The site on 6,7-dimethyl-8-ribityllumazine synthase from Chloroflexota posed a mixed chemical problem. A binder had to cover aromatic and aliphatic side chains on the target's helices and strands, while finding partners for the polar groups among them. All structures and binding changes described here were predicted by a computational model, not observed.

Target sequence: MAEKINLDKFFEKKFLDGSTLRIGIVVSIFNHEITSQMYNVAYNELIKNGVDEKKIKKVNVPGAFELPIMCKKMAETKKFDSIIAIGVVIKGETDHYEFVATNATKGISNTSLITGVPIIFGILTTNNYEQARDRIIDSEYYAKTAIIVPNTINYL

Starting design, a 65-residue minibinder: SWDGLTEEEIKEVVRKEIREIYEAFKKQGKSWSLFINYLQVEYVGRLKAYGISAQVLVEFVEELQ

The predicted pose of the binder on its target:
Amino acid sequence: MAEKINLDKFFEKKFLDGSTLRIGIVVSIFNHEITSQMYNVAYNELIKNGVDEKKIKKVNVPGAFELPIMCKKMAETKKFDSIIAIGVVIKGETDHYEFVATNATKGISNTSLITGVPIIFGILTTNNYEQARDRIIDSEYYAKTAIIVPNTINYL
Amino acid sequence: SWDGLTEEEIKEVVRKEIREIYEAFKKQGKSWSLFINYLQVEYVGRLKAYGISAQVLVEFVEELQ
Repeated sequence: MAEKINLDKFFEKKFLDGSTLRIGIVVSIFNHEITSQMYNVAYNELIKNGVDEKKIKKVNVPGAFELPIMCKKMAETKKFDSIIAIGVVIKGETDHYEFVATNATKGISNTSLITGVPIIFGILTTNNYEQARDRIIDSEYYAKTAIIVPNTINYL
Repeated sequence: SWDGLTEEEIKEVVRKEIREIYEAFKKQGKSWSLFINYLQVEYVGRLKAYGISAQVLVEFVEELQ
């Protein structure tokens, strides 16, 4: 099907040279079977696009609720050109699914605006585990976004 | 190109486009995160180049709810 081809075309001819970038990746431990694979997919895509492995910093947090505050602290150090937030929230695993998803989204957006450091949203909010597993490969796009956005801003 | 448009005209163009993109992503079963990534790639640099705060993206996304 052409669905993934459309996103690949969208990313075609973007600023995908990561060779000068310093990238943080914050990974939620909750649902780690999935989030660890998301991390590996994003990490490999960063390397593929020239990011120096010594310039990638992984930080773990307990769950998606902690992603905004960790991203904020990392952005405030000014040691990163972008930060990828990775998490998985599955409906029914928490009594407060909607609150957690909304709070993470707003917290990450506000952090990016306040600090000027792009925070890349890589949080899956799904109805079940299978749906989350099927979307692990989408982490390639989180990595590409983490390269494109800071490069676009730096050309201004 | 947004050349020649006022800030308010640009915002209205972006607001309408974001709703259209959202509906397309939803129809195709693409995730919320991919939608947000798409908006970041498409709009963040362009808005900055025109002197418009990227906060408008947050506002327009919230309007989709």

The first variant changed binder Lys30 to Tyr, in a loop where the lysine lay against target Leu7. With this edit, the predicted hold on the target tightened, and the variant became the running best. The tyrosine kept the Leu7 contact and added a hydrogen bond to the backbone of target Ile5, probably helping to secure the target's N-terminal segment.

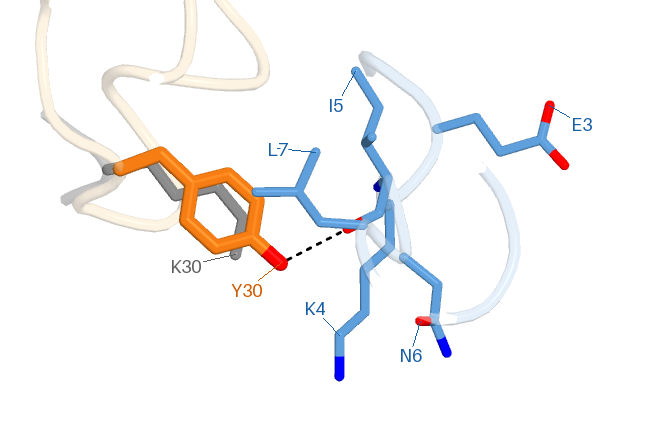
Lys30 to Tyr beside target Ile5 and Leu7, with the old side chain gray, the new one orange and target residues blue. The close-ups each come from a single predicted structure, whose polar contacts are dashed; the text goes by what most predictions agree on, which may be fewer bonds.

Val41 to Leu altered the binder's second helix, where valine sat among target Phe10, Phe11, Lys14, Thr145 and Ile148. The edit was predicted to be detrimental to binding and was dropped. Leucine reached target Val149 but left Lys14, and binder Asn37 lost its hydrogen bond to target Thr145. The longer side chain may have nudged the helix out of place.

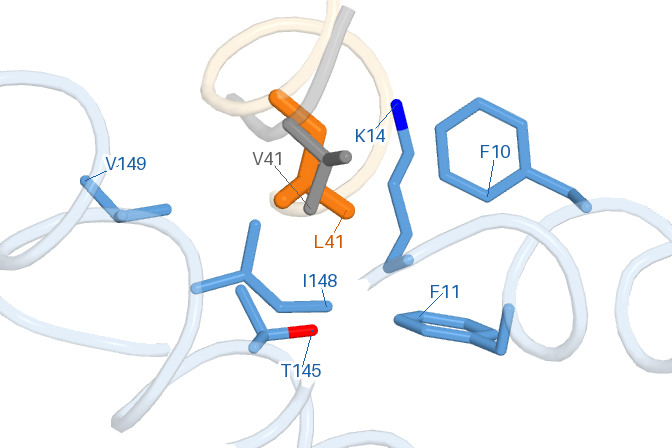
Val41 to Leu among target Phe10, Phe11, Thr145, Ile148 and Val149.

Phe25 to Tyr was paired with Ile36 to Thr. The binder's phenylalanine, in the first helix, touched target Ile5 and Leu7, and its isoleucine, in the second, touched target Phe121. This variant was predicted to bind far less tightly than the running best. No reliable bound arrangement emerged. Both edits put hydroxyls at hydrophobic contacts, so either could have been responsible.

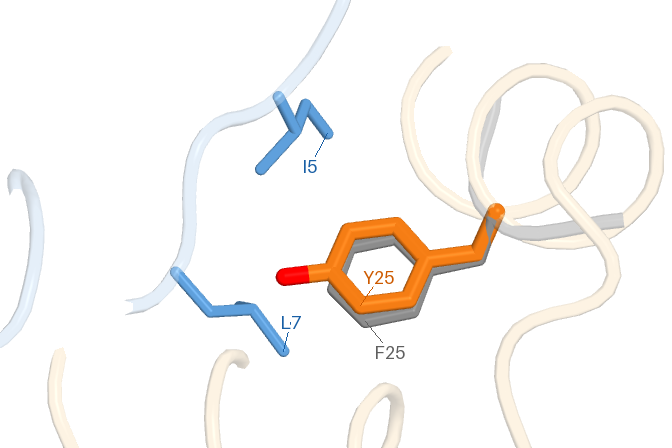
Phe25 to Tyr near target Ile5 and Leu7, overlaid on the earlier pose.

Gln28 to Val came with Leu34 to Asn. Binder Gln28 ran along target Lys4 and Ile5, hydrogen bonding to the Ile5 backbone, while binder Leu34 nestled against target Leu7, Asp138, Tyr141 and Tyr142. The modelled hold loosened greatly, and the binder could not be placed with confidence. Valine has no side-chain hydrogen-bonding group, and asparagine is a poor substitute for a hydrophobic leucine; both probably mattered, though they were not separated.

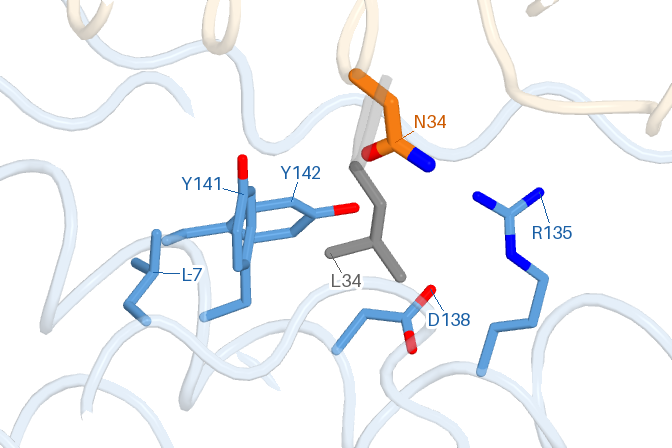
Leu34 to Asn amid target Leu7, Asp138, Tyr141 and Tyr142.

Val41 to Phe returned to the binder valine seated between target Phe10, Phe11, Thr145 and Ile148. The edit was predicted to be severely detrimental, leaving no credible complex. Together with the leucine result, this suggested a hydrophobic pocket with little room beyond valine.

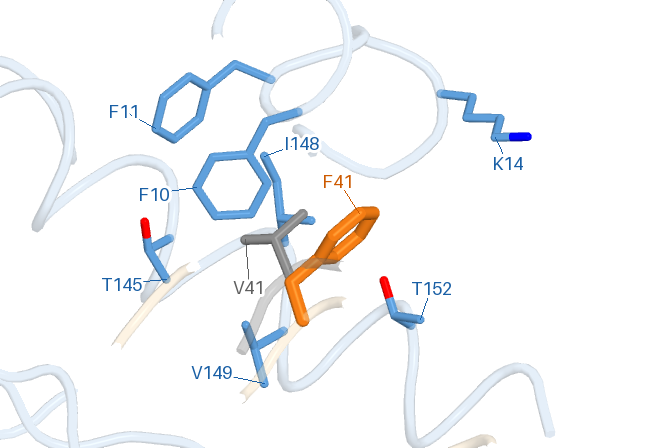
Val41 to Phe among target Phe10, Phe11, Thr145 and Ile148.

Tyr30 to Val was combined with Asn37 to Thr. Binder Tyr30 engaged target Ile5 and Leu7, and binder Asn37, in the second helix, hydrogen bonded to target Thr145 and the Phe121 backbone. The variant was expected to bind far less tightly than the running best, and its placement was uncertain. Both replacements were shorter and probably fell short of the original partners.

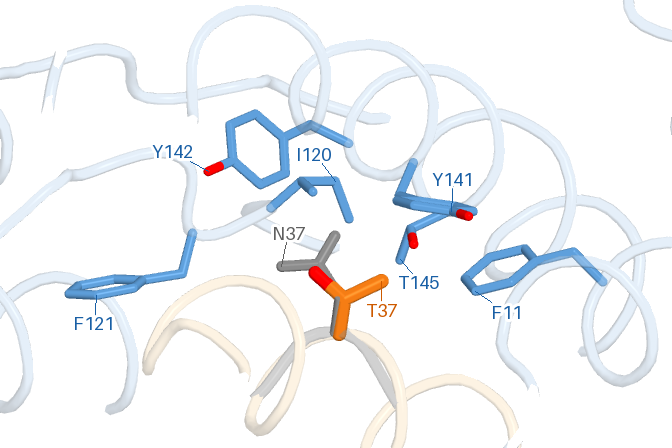
Asn37 to Thr near target Phe121 and Thr145, overlaid on the earlier pose.

Gln55 to Phe changed a residue of the binder's third helix that rested on target Leu113. The predicted hold was essentially unchanged, and the edit was not kept. Phenylalanine met the same leucine and found no new partner, so extra hydrophobicity apparently offered little here.

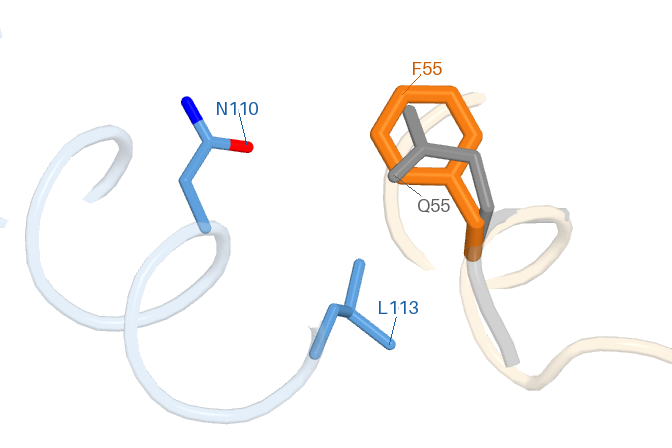
Gln55 to Phe beside target Asn110 and Leu113.

Gly51 to Arg and Ala54 to Asn also lay in the binder's third helix. The glycine had no stable target contact, and the alanine only grazed target Leu113. The pair was predicted to be beneficial, and both edits entered the running best. Neither position changed its contacts appreciably, although binder Lys48 gained one with target Ile153. Replacing glycine may have steadied the helix, but neither edit could be credited alone.

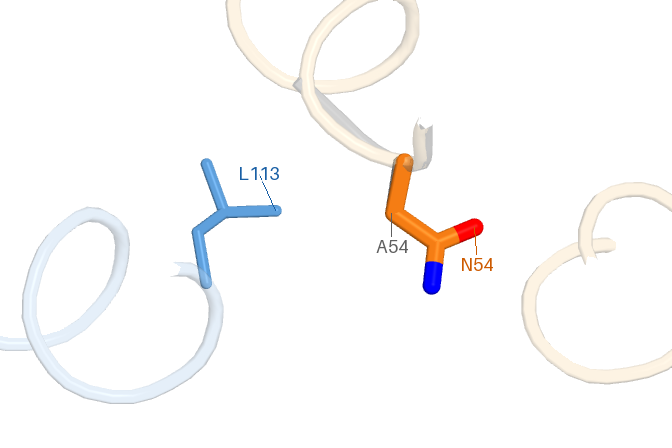
Ala54 to Asn beside target Leu113.

Glu42 to Lys reversed a charge in the binder's second helix, where glutamate just brushed target Phe10. The variant was computed to bind about as tightly as the running best and was set aside. Lysine lay more fully against the ring, but neither charge seemed to be favored.

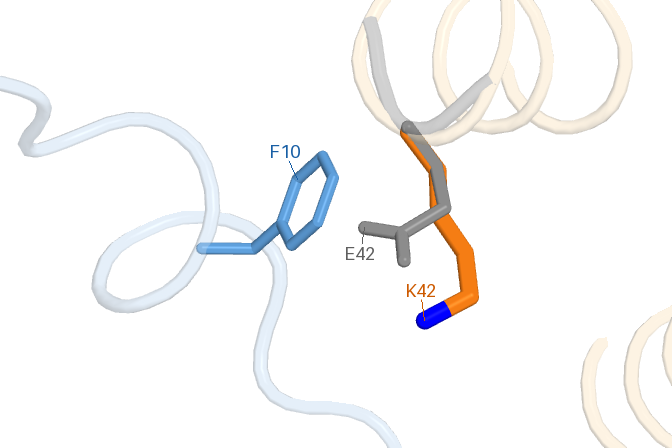
Glu42 to Lys beside target Phe10.

Tyr30 to Glu and Asn37 to Glu replaced the binder residues that hydrogen bonded to the backbones of target Ile5 and Phe121, respectively. The predicted hold loosened sharply, with no dependable binding geometry. A charged glutamate side chain cannot donate hydrogen bonds and is costly to bury, which could have hurt at either position.

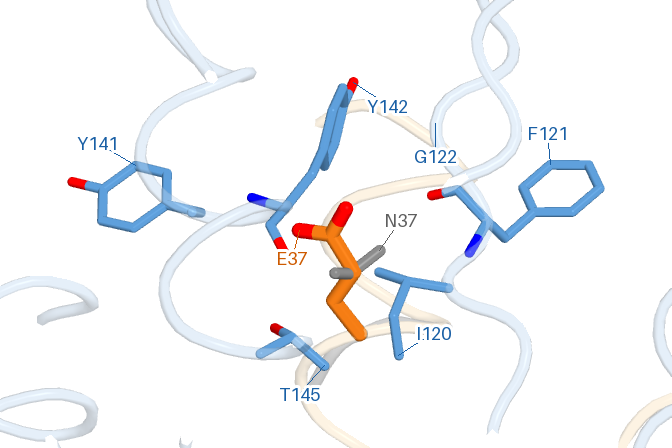
Asn37 to Glu near target Phe121, Tyr142 and Thr145, overlaid on the earlier pose.

Ala24 to Glu was tried with Arg46 to His. The alanine, in the binder's first helix, touched target Ile5; the arginine, in a loop, had no lasting target contact. These edits were predicted to benefit binding and were carried forward. Glutamate still touched Ile5, and histidine stayed clear of the target. Elsewhere, binder Trp32 gained a hydrogen bond to target Thr105 and binder Val44 met target Val149 and Thr152, while binder Leu34 and Lys48 lost contacts. The benefit may have been indirect, and could not be assigned to either edit.

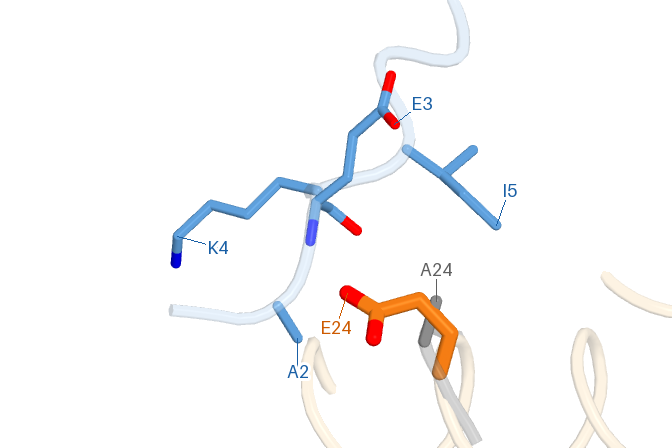
Ala24 to Glu near target Glu3, Lys4 and Ile5.

Asn37 to Tyr came with Glu62 to Lys. Binder Asn37 bridged target Phe121 and Thr145, and binder Glu62 lay against target Lys106. The variant was predicted to bind far less tightly than the running best. Tyrosine kept a bond to the Phe121 backbone and reached target Phe10, Ile120 and Val149, but lost the Thr145 hydrogen bond. The binder shifted, and its Lys62 made no steady contact. Bulk at position 37 and repulsion between lysines were both plausible causes.

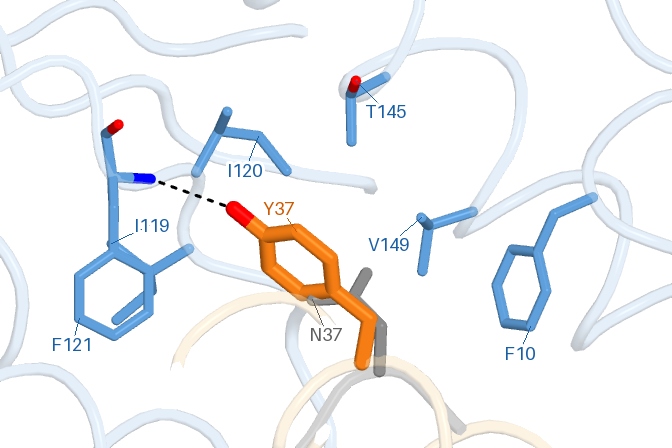
Asn37 to Tyr among target Phe10, Phe121, Thr145 and Val149, with the old binder overlaid on the new pose.

Gln28 to Tyr was paired with Tyr38 to Val. Binder Gln28 bonded to the target Ile5 backbone, and binder Tyr38, in the second helix, covered target Ile5 and Phe10. The modelled hold became much looser. Tyr28 touched only target Glu3, while Val38 met target Phe10 and Phe11. Both positions had let go of Ile5, which probably weakened the grip on the target's N-terminal segment.

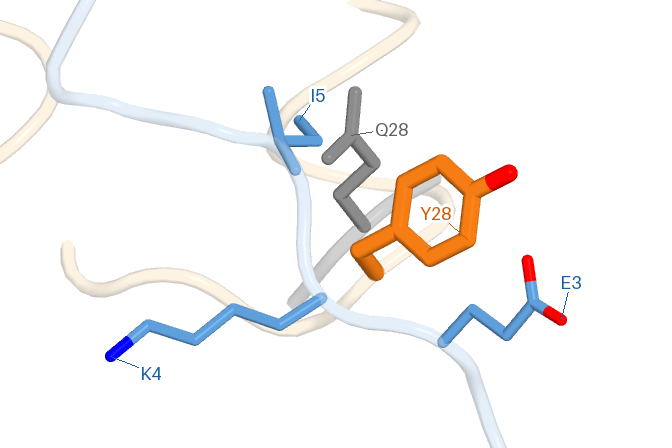
Gln28 to Tyr beside target Glu3, Lys4 and Ile5.

Ile21 to Leu and Glu24 to Ile altered the binder's first helix, where the isoleucine skimmed target Ile5 and the glutamate rested on it. The pair was predicted to be neutral and was not retained. Leu21 remained marginal, and Ile24 added a contact with target Glu3. This suggested that a negative charge at position 24 was not essential.

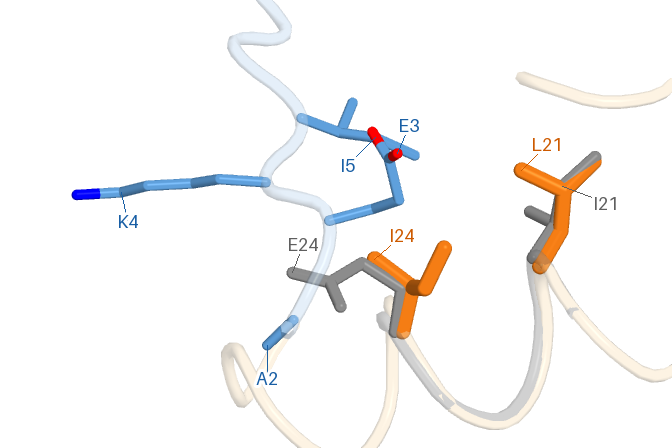
Glu24 to Ile and Ile21 to Leu near target Glu3 and Ile5.

Asn37 to Thr was then tested alone, replacing the binder amide that linked target Thr145 to the Phe121 backbone. This variant was expected to bind far less tightly than the running best. Threonine still touched Thr145 but made neither hydrogen bond, and binder Trp32 lost its bond to target Thr105. Asparagine's reach and amide group appeared essential, and this edit could by itself have explained the earlier result with Val30.

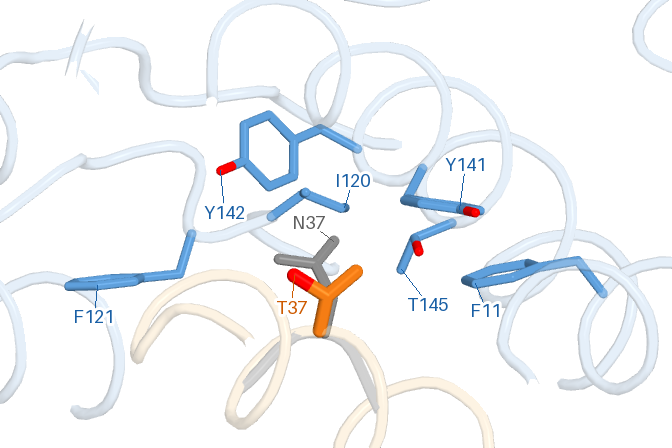
Asn37 to Thr near target Phe121, Tyr142 and Thr145.

Gln28 to Met accompanied Ile36 to Lys. The binder's glutamine bonded to the target Ile5 backbone, and its isoleucine leaned on target Phe121. The predicted hold weakened drastically, and no trustworthy complex was found. Losing the amide or placing a charge against the aromatic ring could each have been the cause.

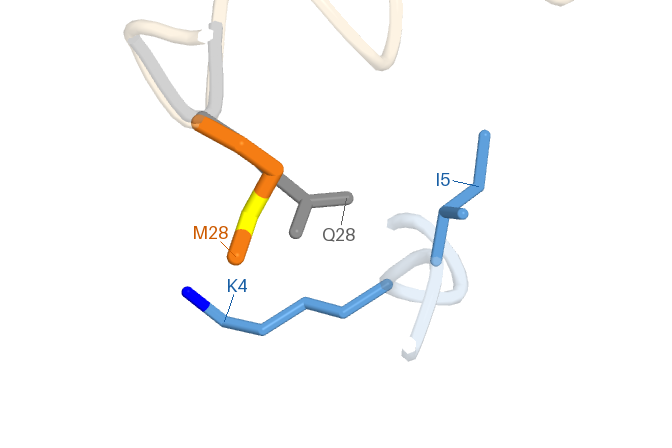
Gln28 to Met beside target Lys4 and Ile5, overlaid on the earlier pose.

The best design overall carried Ala24 to Glu, Lys30 to Tyr, Arg46 to His, Gly51 to Arg and Ala54 to Asn, and was predicted to bind far better than the start. In its confidently modelled complex, binder Arg51 and Asn54 both met target Leu113, and Asn54 hydrogen bonded to target Ser109.

Final design: SWDGLTEEEIKEVVRKEIREIYEEFKKQGYSWSLFINYLQVEYVGHLKAYRISNQVLVEFVEELQ

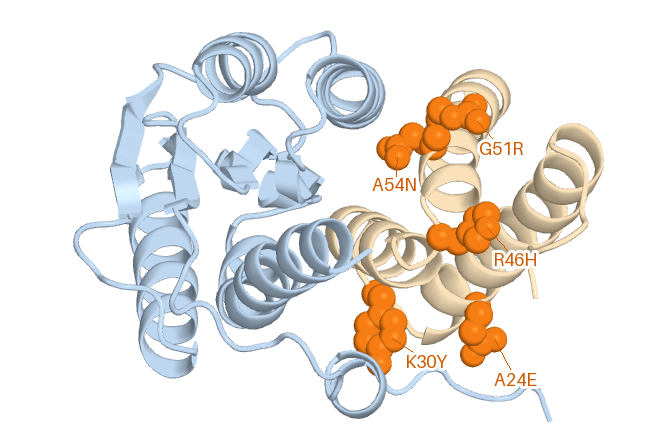
The final complex, with the target pale blue, the binder pale orange and side chains that differ from the start as orange spheres.

The predictions favored a closely fitted second helix, with binder Asn37 bridging target Thr145 and the Phe121 backbone, and a small hydrophobic Val41 beside target Phe10, Phe11 and Ile148. They also favored Tyr30 for engaging target Ile5 and Leu7. Evidence from paired edits, and therefore less certain, supported keeping an amide at binder position 28 and hydrophobic or aromatic side chains at 25, 34, 36 and 38. Binder positions 21, 24, 42 and 55 tolerated the changes tried. The changes to avoid were enlarging Val41, replacing Asn37, and giving up hydrogen bonds to the target's backbone.